# Side-chain replacements in an antibody Fv against the YcgL domain protein Metal_3596

The site on Metal_3596, a YcgL domain-containing protein from Methylomicrobium, poses a mixed chemical problem. Its strands present aromatic and aliphatic side chains close to charged and polar groups, so a binder must cover nonpolar surface while compensating any polar atoms it removes from water.

Target sequence: MHCFIYKSLQKQDLYLFLRNQDDFSCLPEALKASLGRMEFVFSLEVTPERKLASADPVSVINNLNERGYFLQLPPVLTKPATLQ

Starting antibody Fv: VH: EVQLQQSGPELVQPGASVKISCKTSGYTITDLVIHWVKQSHGKSLEWIGGILIRLGIISYKQSFKDKATLTVDKSSSTAYMELNSLTSEDSAVYYCATMNLKYWGQGTLVTVSA VL: DILLTQSPAILSVSPGERVSFSCRASQSIGNSLHWFQQRINGSPRLLIEYASTLQSGIPSRFSGSGSGTDFTLTINSVESEDIADYYCQQTFGPPLTFGSGTKLEIK

This is the structural model for those sequences.
């Protein structure tokens, strides 16, 4: 699965994966407002076997398919299973 | 303010490998995305790839997938790019850059000669 | 890949003149177009982010405009320190790409 990674300019260590390039319309309005400006980082092919340092690739794929996005929270704020 | 200090010039033989360092300061390296850019003599800037350090994600331009290897040593706040199987086509200045290409290293000249 | 075509390859102007640099994208990229200056023996320097946002520390004589496929960098009164190569770069889609550059010469 191909996705597009964006970084928050306001919130340190906050990353957003989008299913569709530049499509922020899939985000809840409150989340979109709290993220502020997002800058494109690069794109990534995610498979169930792909190693991600702080996220389960199957969970990322499921969120991208289900909601169109996956939000990676900063490690200090993150507890297990952040995208349920 | 982030600063990027690259390793010095390299003169190497064809077929060899070179590893360029990019030491970061003024910012926690895990908060950075480090990009690498090639500039050949005669001018084009070409994106090689990048590393999103917090997440351990590396992305390469397809043409560099088998040429370049990006790594990071978090304990020394240093990113690296290794170029393998060097040819004259690899002779260029190589830059590291971060914060959406706002901050750049000084560049590392790699010269491949027979 | 998204191609960025810069024209002309060389601009030669007198001090104090207004100069414009053109960058055309091979597809619509919204405003995800950025401009860089590179002086001889220097690293690229970000001038304009997102088509028109002037970066801190960049002289106000620089400005950017455009959206979609056609973008312009303008220097409203060229100074001798502006002798450099100028590149556009896009962040709309992978891979990140640069234009071929325009060289500014001062007569």
């Amino acid at each position: 699965m191909h996705c597009f990674i964006y970084k928050s300019l306001q919130k340190q260590d906050l990353y957003l994966f989008l299913r569709n390039q530049d499509d922020f319309s899939c985000l809840p309005e409150a989340l979109k407002a709290s993220l502020g400006r997002m800058e494109f980082v690069f794109s990534l092919e995610v498979t169930p076997e792909r190693k991600l340092a702080s996220a389960d690739p199957v969970s990322v794929i499921n969120n991208l398919n289900e909601r169109g996005y996956f939000l990676q929270l900063p490690p200090v704020l993150t507890k297990p299973a952040t995208l349920q | 303010e982030v600063q990027l200090q690259q390793s010095g010039p390299e003169l190497v033989q064809p077929g060899a490998s070179v590893k360029i360092s990019c030491k970061t300061s003024g910012y926690t390296i895990t908060d950075l995305v480090i990009h690498w850019v090639k500039q050949s003599h005669g001018k084009s800037l070409e994106w090689i790839g990048g590393i999103l350090i917090r997440l351990g994600i590396i992305s390469y331009k397809q043409s560099f997938k088998d040429k370049a290897t990006l790594t990071v040593d978090k304990s020394s706040s240093t990113a690296y790019m290794e170029l393998n199987s060097l040819t004259s086509e690899d002779s260029a200045v190589y830059y590291c850059a971060t914060m959406n290409l706002k901050y750049w290293g000084q560049g590392t000249l790699v010269t491949v000669s027979a | 890949d998204i191609l960025l075509t810069q024209s002309p390859a060389i601009l030669s102007v007198s001090p104090g003149e207004r100069v414009s640099f053109s960058c055309r994208a091979s597809q619509s990229i919204g405003n995800s177009l950025h401009w860089f200056q590179q002086r001889i023996n220097g690293s690229p320097r970000l001038l304009i982010e997102y088509a028109s946002t002037l970066q801190s520390g960049i002289p106000s004589r620089f400005s950017g405009s455009g959206s979609g496929t056609d973008f312009t960098l303008t220097i409203n009164s060229v100074e001798s320190e502006d002798i450099a190569d100028y590149y556009c770069q896009q962040t709309f889609g992978p891979p990140l790409t640069f234009g071929s550059g325009t060289k500014l010469e001062i007569k």

Every statement about binding is a prediction from a modeled interface, and neither structures nor outcomes are measured. Binder residues carry the prefix HC (heavy chain) or LC (light chain), and residues without a prefix belong to the target. Numbering is sequential along each chain and follows no antibody scheme. Each mutant is made from, and compared with, the best design so far, called the template.

## 1. L to G at HC position 52

Replacing L with G at HC position 52 is predicted to destabilize the complex severely. The leucine, in CDR-H2, rests against target Y15 and F42, whereas the mutant yields no reliable binding arrangement. Glycine removes the nonpolar side chain and makes the backbone more flexible, and either effect could be responsible.

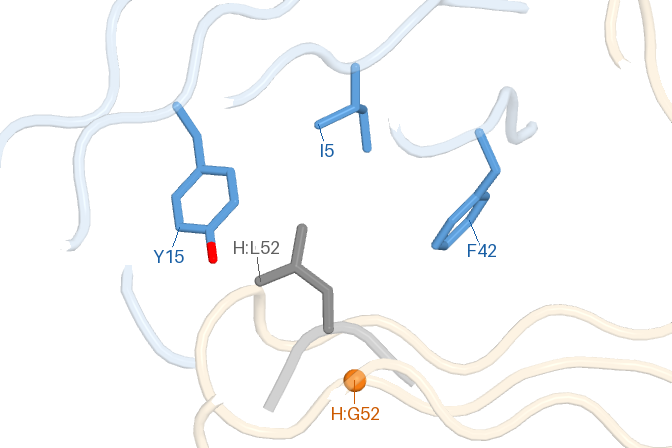
Close-up of L to G at HC position 52, with the old side chain in gray, the new residue in orange, and target I5, Y15 and F42 in blue. Throughout, dashed lines are the polar contacts of just the one model drawn; the text follows the consensus of the predictions, so the two can differ.

## 2. D to R at HC position 31

With D to R at HC position 31, predicted affinity increases. The CDR-H1 aspartate touches Q12 and has a backbone hydrogen bond to K7, but it places a negative charge near target D13. Arginine lies against D13 and forms a salt bridge with it, while LC F92 gains contact with D22. Turning repulsion into attraction is the likely benefit, and this mutant becomes the template.

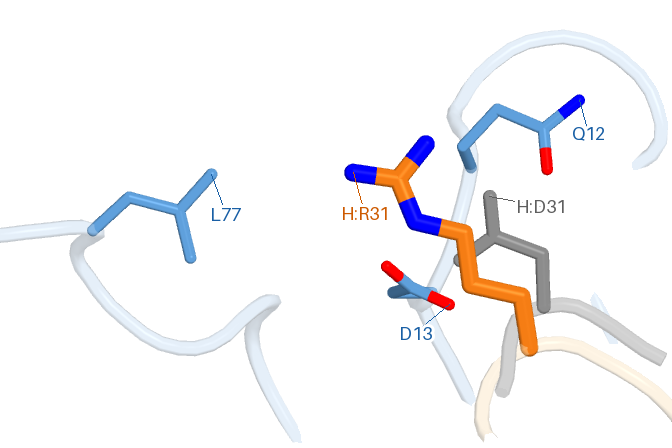
D to R at HC position 31 is shown with target Q12, D13 and L77.

## 3. T to N at LC position 91

The replacement of T with N at LC position 91 is predicted to stabilize the complex. In CDR-L3, threonine only grazes F40, and asparagine makes similarly faint contact with E39 and F40. These contacts do not explain the gain. LC N91 is carried forward alongside HC R31.

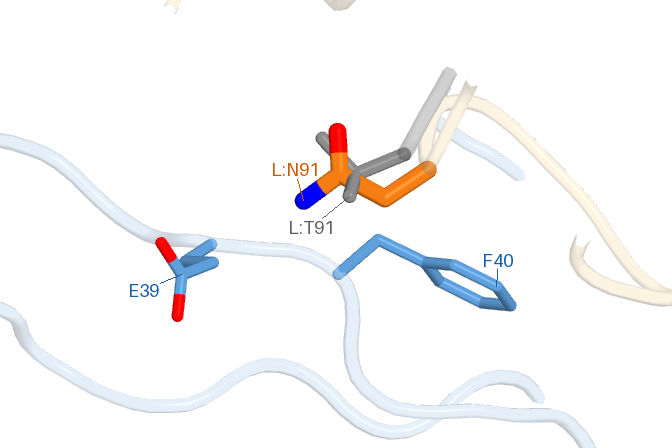
T to N at LC position 91 appears beside target E39 and F40.

## 4. L to I at HC position 55

For L to I at HC position 55, predicted affinity decreases. Both isomers reach from CDR-H2 to Y15, F17 and Q72, and both share a main-chain hydrogen bond with A53. Since the partners are unchanged, the cause may be shape, as isoleucine branches closer to the backbone. The template keeps leucine.

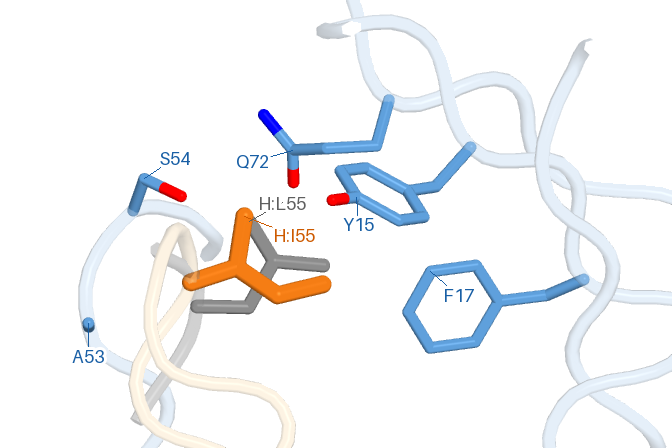
L to I at HC position 55 is shown among target Y15, F17, A53, S54 and Q72.

## 5. S to P at HC position 59

Changing S to P at HC position 59 is predicted to destabilize the complex. This CDR-H2 serine contacts F42 and hydrogen bonds to the backbone of S43. Proline still meets F42 but has no hydroxyl for that bond, and framework residue HC W47 loses its own contact with F42. Both losses plausibly contribute, and serine stays.

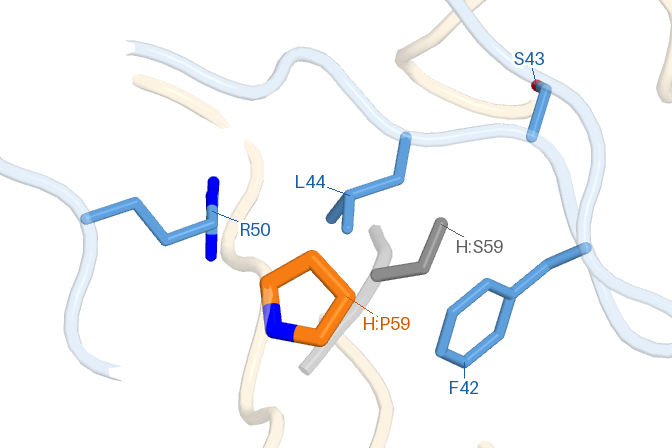
S to P at HC position 59 is drawn with target F42, S43, L44 and R50.

## 6. L to Y at HC position 52

When L changes to Y at HC position 52, predicted affinity decreases. Leucine in this template leans on Y15. Tyrosine keeps that contact, hydrogen bonds to Y15 and reaches V41, but the binder shifts on the target. HC V33 moves from V41 to F42, HC H35 picks up F42, HC L55 trades F17 for I5, and HC R31 loses a hydrogen bond to Q12.

Together with the glycine mutant, this suggests that a medium-sized nonpolar side chain fills the space without displacing its neighbors. Leucine is retained.

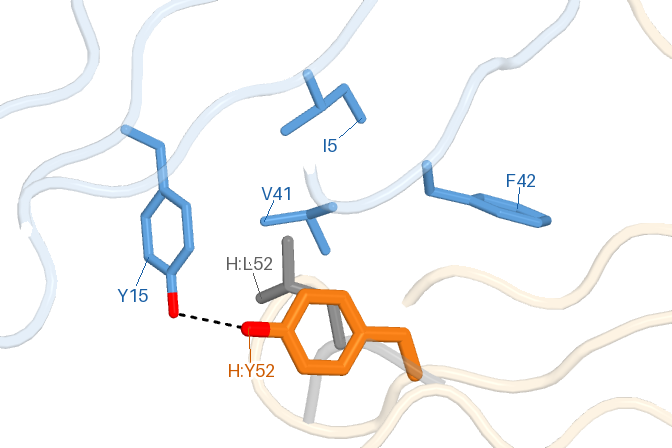
L to Y at HC position 52 is shown with target I5, Y15, V41 and F42.

## 7. P to S at LC position 94

Changing P to S at LC position 94 is predicted to stabilize the complex. The CDR-L3 proline sits against F4, F40 and S43. Serine gives up the aromatic contacts but hydrogen bonds to both the backbone and the side chain of S43. Elsewhere, HC R31 gains a backbone hydrogen bond to K7, and LC F92 gains contact with Q21. Satisfying the strand's polar groups appears to outweigh the lost packing, and LC S94 joins the template.

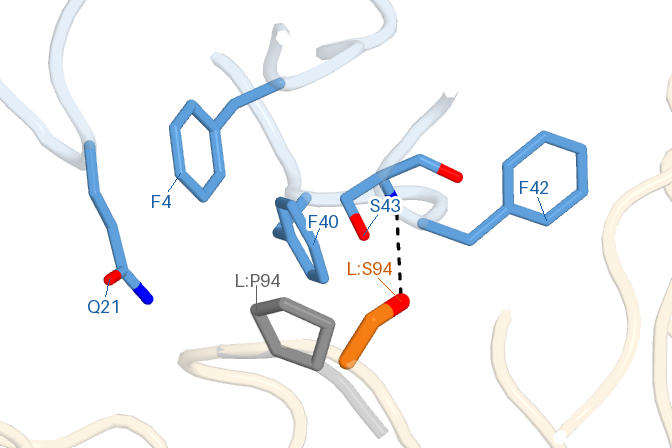
P to S at LC position 94 appears with target F4, Q21, F40, F42 and S43.

## 8. G to S at LC position 30

G to S at LC position 30 leaves predicted affinity essentially unchanged. Neither residue makes a persistent target contact from this part of CDR-L1, so the added hydroxyl apparently has nothing to engage. The replacement is not kept.

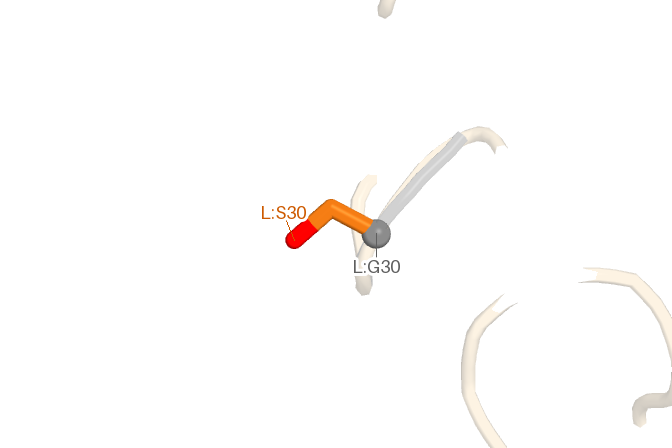
G to S at LC position 30 is shown, with no target residue near enough to draw.

## 9. M to K at HC position 99

Replacing M with K at HC position 99 is predicted neither to stabilize nor to destabilize the complex appreciably. Although the position lies in CDR-H3, often central to antibody binding, neither side chain consistently meets the target. Methionine remains.

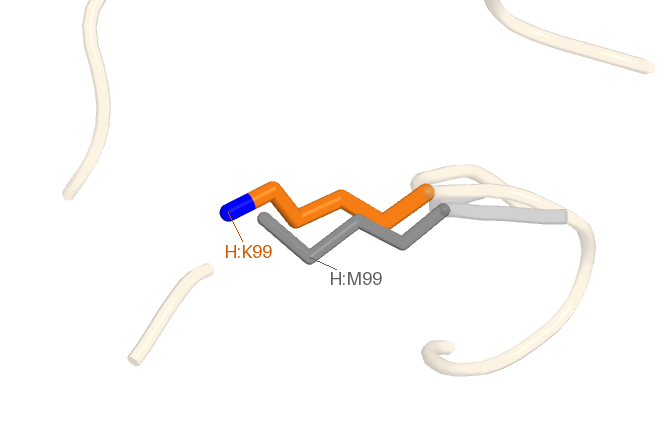
M to K at HC position 99 is shown, with no target residue within drawing range.

## 10. F to K at LC position 92

With F to K at LC position 92, predicted affinity decreases. The CDR-L3 phenylalanine covers Q21 and D22 and has a backbone hydrogen bond to Q21. Lysine preserves that bond and forms a salt bridge with D22, but the packing disappears. An ion pair competing with water may be worth less than the ring's broad contact, and phenylalanine stays.

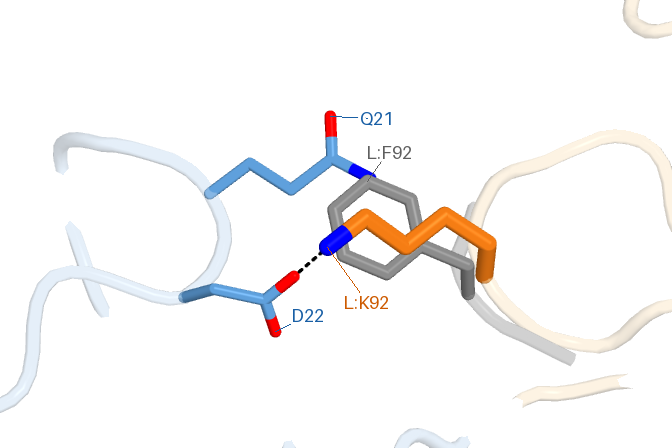
F to K at LC position 92 is drawn beside target Q21 and D22.

## 11. I to Q at HC position 53

After I changes to Q at HC position 53, predicted affinity is about the same. The CDR-H2 isoleucine has no lasting target contact, and glutamine only brushes A53. HC R31 gains packing with D13 but loses its bond to K7, and HC R54 gains a backbone hydrogen bond to S54 but leaves Y15. HC V33 also reaches F42, while HC I57 loses F17. These changes may cancel out, and the template is unchanged.

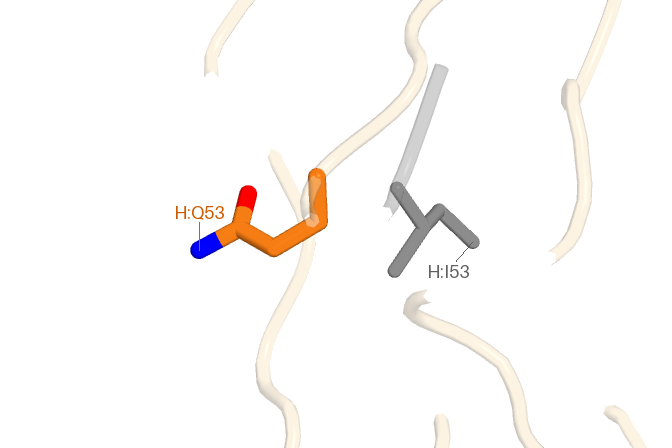
I to Q at HC position 53 is shown, with no target residue close enough to include.

## 12. G to I at HC position 56

G to I at HC position 56 has little effect on predicted affinity. The CDR-H2 glycine scarcely reaches A53, whereas isoleucine settles against it. Added contact with this small loop residue seems to offer no net benefit, and it is not carried forward.

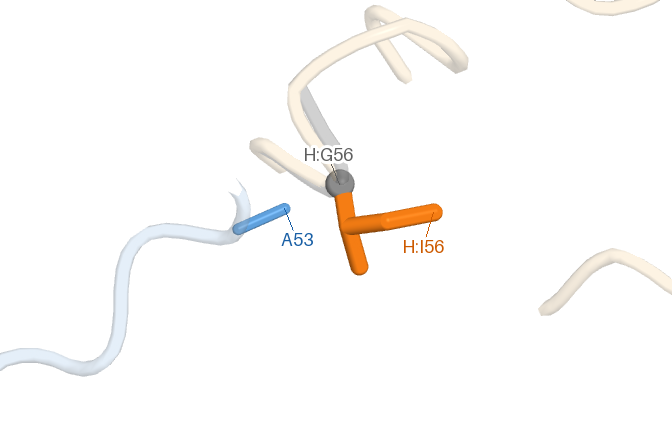
G to I at HC position 56 appears next to target A53.

## 13. H to W at HC position 35

The replacement of H with W at HC position 35 is predicted to destabilize the complex. Histidine, in CDR-H1, lightly touches V41 and F42. Tryptophan packs against both, but HC R31 loses its packing with Q12, as does LC F92 with Q21. The larger ring may gain local contact at the expense of the fit elsewhere. Histidine is retained.

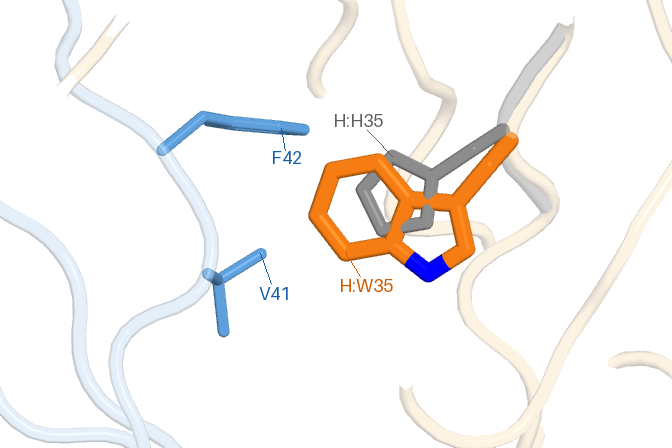
H to W at HC position 35 is shown with target V41 and F42.

## 14. S to F at HC position 59

For S to F at HC position 59, predicted affinity decreases sharply. Like proline, phenylalanine keeps contact with F42 but cannot make serine's hydrogen bond to the S43 backbone. In this mutant LC S94 also loses its hydrogen bonds to S43, and HC I57 separates from I5. Disruption across both chains may explain why the penalty exceeds that of proline. The template keeps serine.

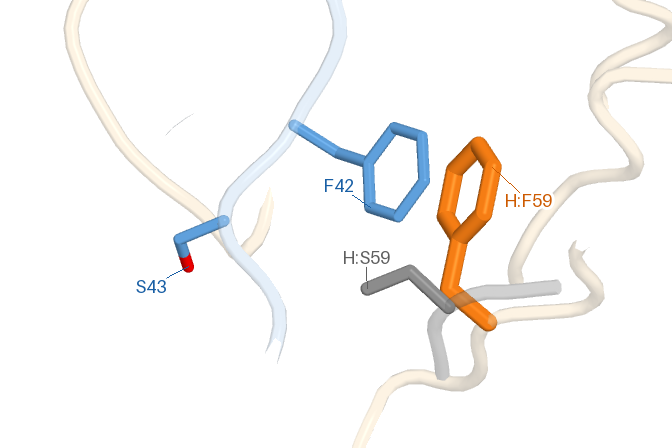
S to F at HC position 59 is drawn with target F42 and S43.

## 15. S to L at LC position 94

Changing S to L at LC position 94 is predicted to destabilize the complex. Leucine exchanges serine's hydrogen bonds to S43 for nonpolar contact with F40 and F42. HC V33 gains F42, but HC W47 loses it, HC I57 loses I5, and HC S59 no longer bonds to the S43 backbone. As with the original proline, packing seems a poor substitute for polar pairing here, and the mutant is set aside.

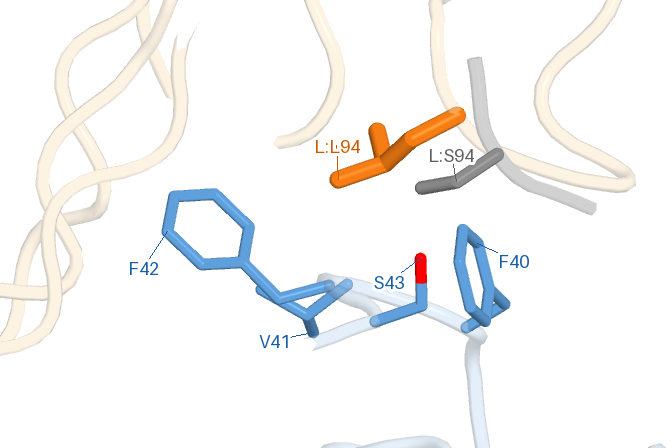
S to L at LC position 94 appears with target F40, V41, F42 and S43.

## 16. S to T at LC position 94

With S to T at LC position 94, predicted affinity decreases greatly. Threonine keeps the hydrogen bond to the S43 backbone and touches F42, but loses the bond to the S43 side chain. HC W47 comes away from F42, LC L96 comes away from F40, and HC R31 shifts its packing from Q12 to D13.

The extra methyl group may crowd the site and reorient the hydroxyl, although the contacts do not explain why threonine fares worse than leucine. Serine remains.

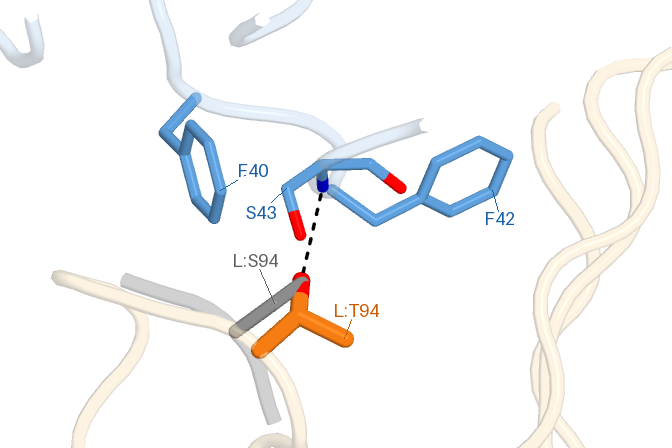
S to T at LC position 94 is shown with target F40, F42 and S43.

## 17. G to L at HC position 50

Replacing G with L at HC position 50 is predicted to destabilize the complex strongly. The CDR-H2 glycine makes only marginal contact with F42. Leucine meets the ring directly, while HC W47 loses F42 and HC I57 loses I5 and F17. Glycine probably leaves room that the target needs to seat against these neighbors, and it is kept.

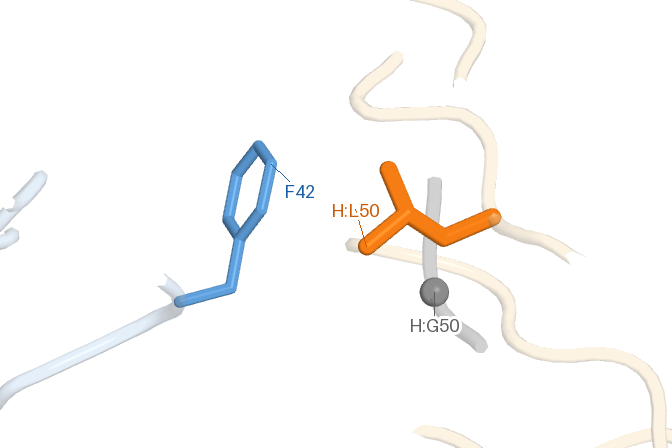
G to L at HC position 50 is drawn beside target F42.

## The final design and what the target favors

The best design is mutant 7, which combines D to R at HC position 31, T to N at LC position 91 and P to S at LC position 94. Its predicted affinity is far higher than that of the starting Fv, though confidence in the modeled interface is only moderate.

Final sequence: VH: EVQLQQSGPELVQPGASVKISCKTSGYTITRLVIHWVKQSHGKSLEWIGGILIRLGIISYKQSFKDKATLTVDKSSSTAYMELNSLTSEDSAVYYCATMNLKYWGQGTLVTVSA VL: DILLTQSPAILSVSPGERVSFSCRASQSIGNSLHWFQQRINGSPRLLIEYASTLQSGIPSRFSGSGSGTDFTLTINSVESEDIADYYCQQNFGSPLTFGSGTKLEIK

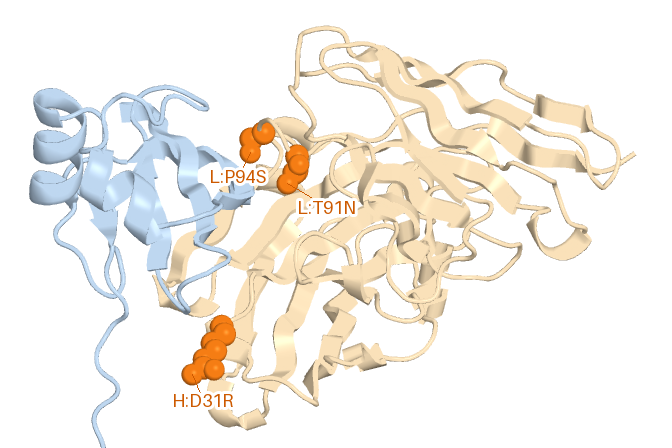
The whole final complex is shown with the target in pale blue, the binder in pale orange, and side chains that differ from the start as orange spheres.

The predictions favor medium-sized aliphatic side chains over the target's aromatic strands, with HC L52 on Y15 and HC L55 on Y15, F17 and Q72. HC I57 spans I5, F17, F42, L44 and L52, while HC V33, HC W47 and LC L96 cover V41, F42 and F40, respectively. These last four positions are untested, so their roles rest on modeled contacts alone.

Around this core, the predictions favor serine at HC position 59 and LC position 94 to hydrogen bond with S43, arginine at HC position 31 to pair with D13, and phenylalanine at LC position 92 over Q21 and D22. Asparagine is preferred to threonine at LC position 91 for reasons that remain unclear. Further polar contacts, also untested, link HC R54 to D13, the HC I58 backbone to R50, and HC N100 and LC Y50 to E39.

The predictions disfavor a negative charge beside D13, glycine or tyrosine at HC position 52, and added bulk near F42 at HC positions 35, 50 and 59 or LC position 94. Even conservative replacements that branch near the backbone lower predicted affinity at HC position 55 and LC position 94. Overall, they favor side chains small enough to preserve the packing around F42 and the hydrogen bonds to S43.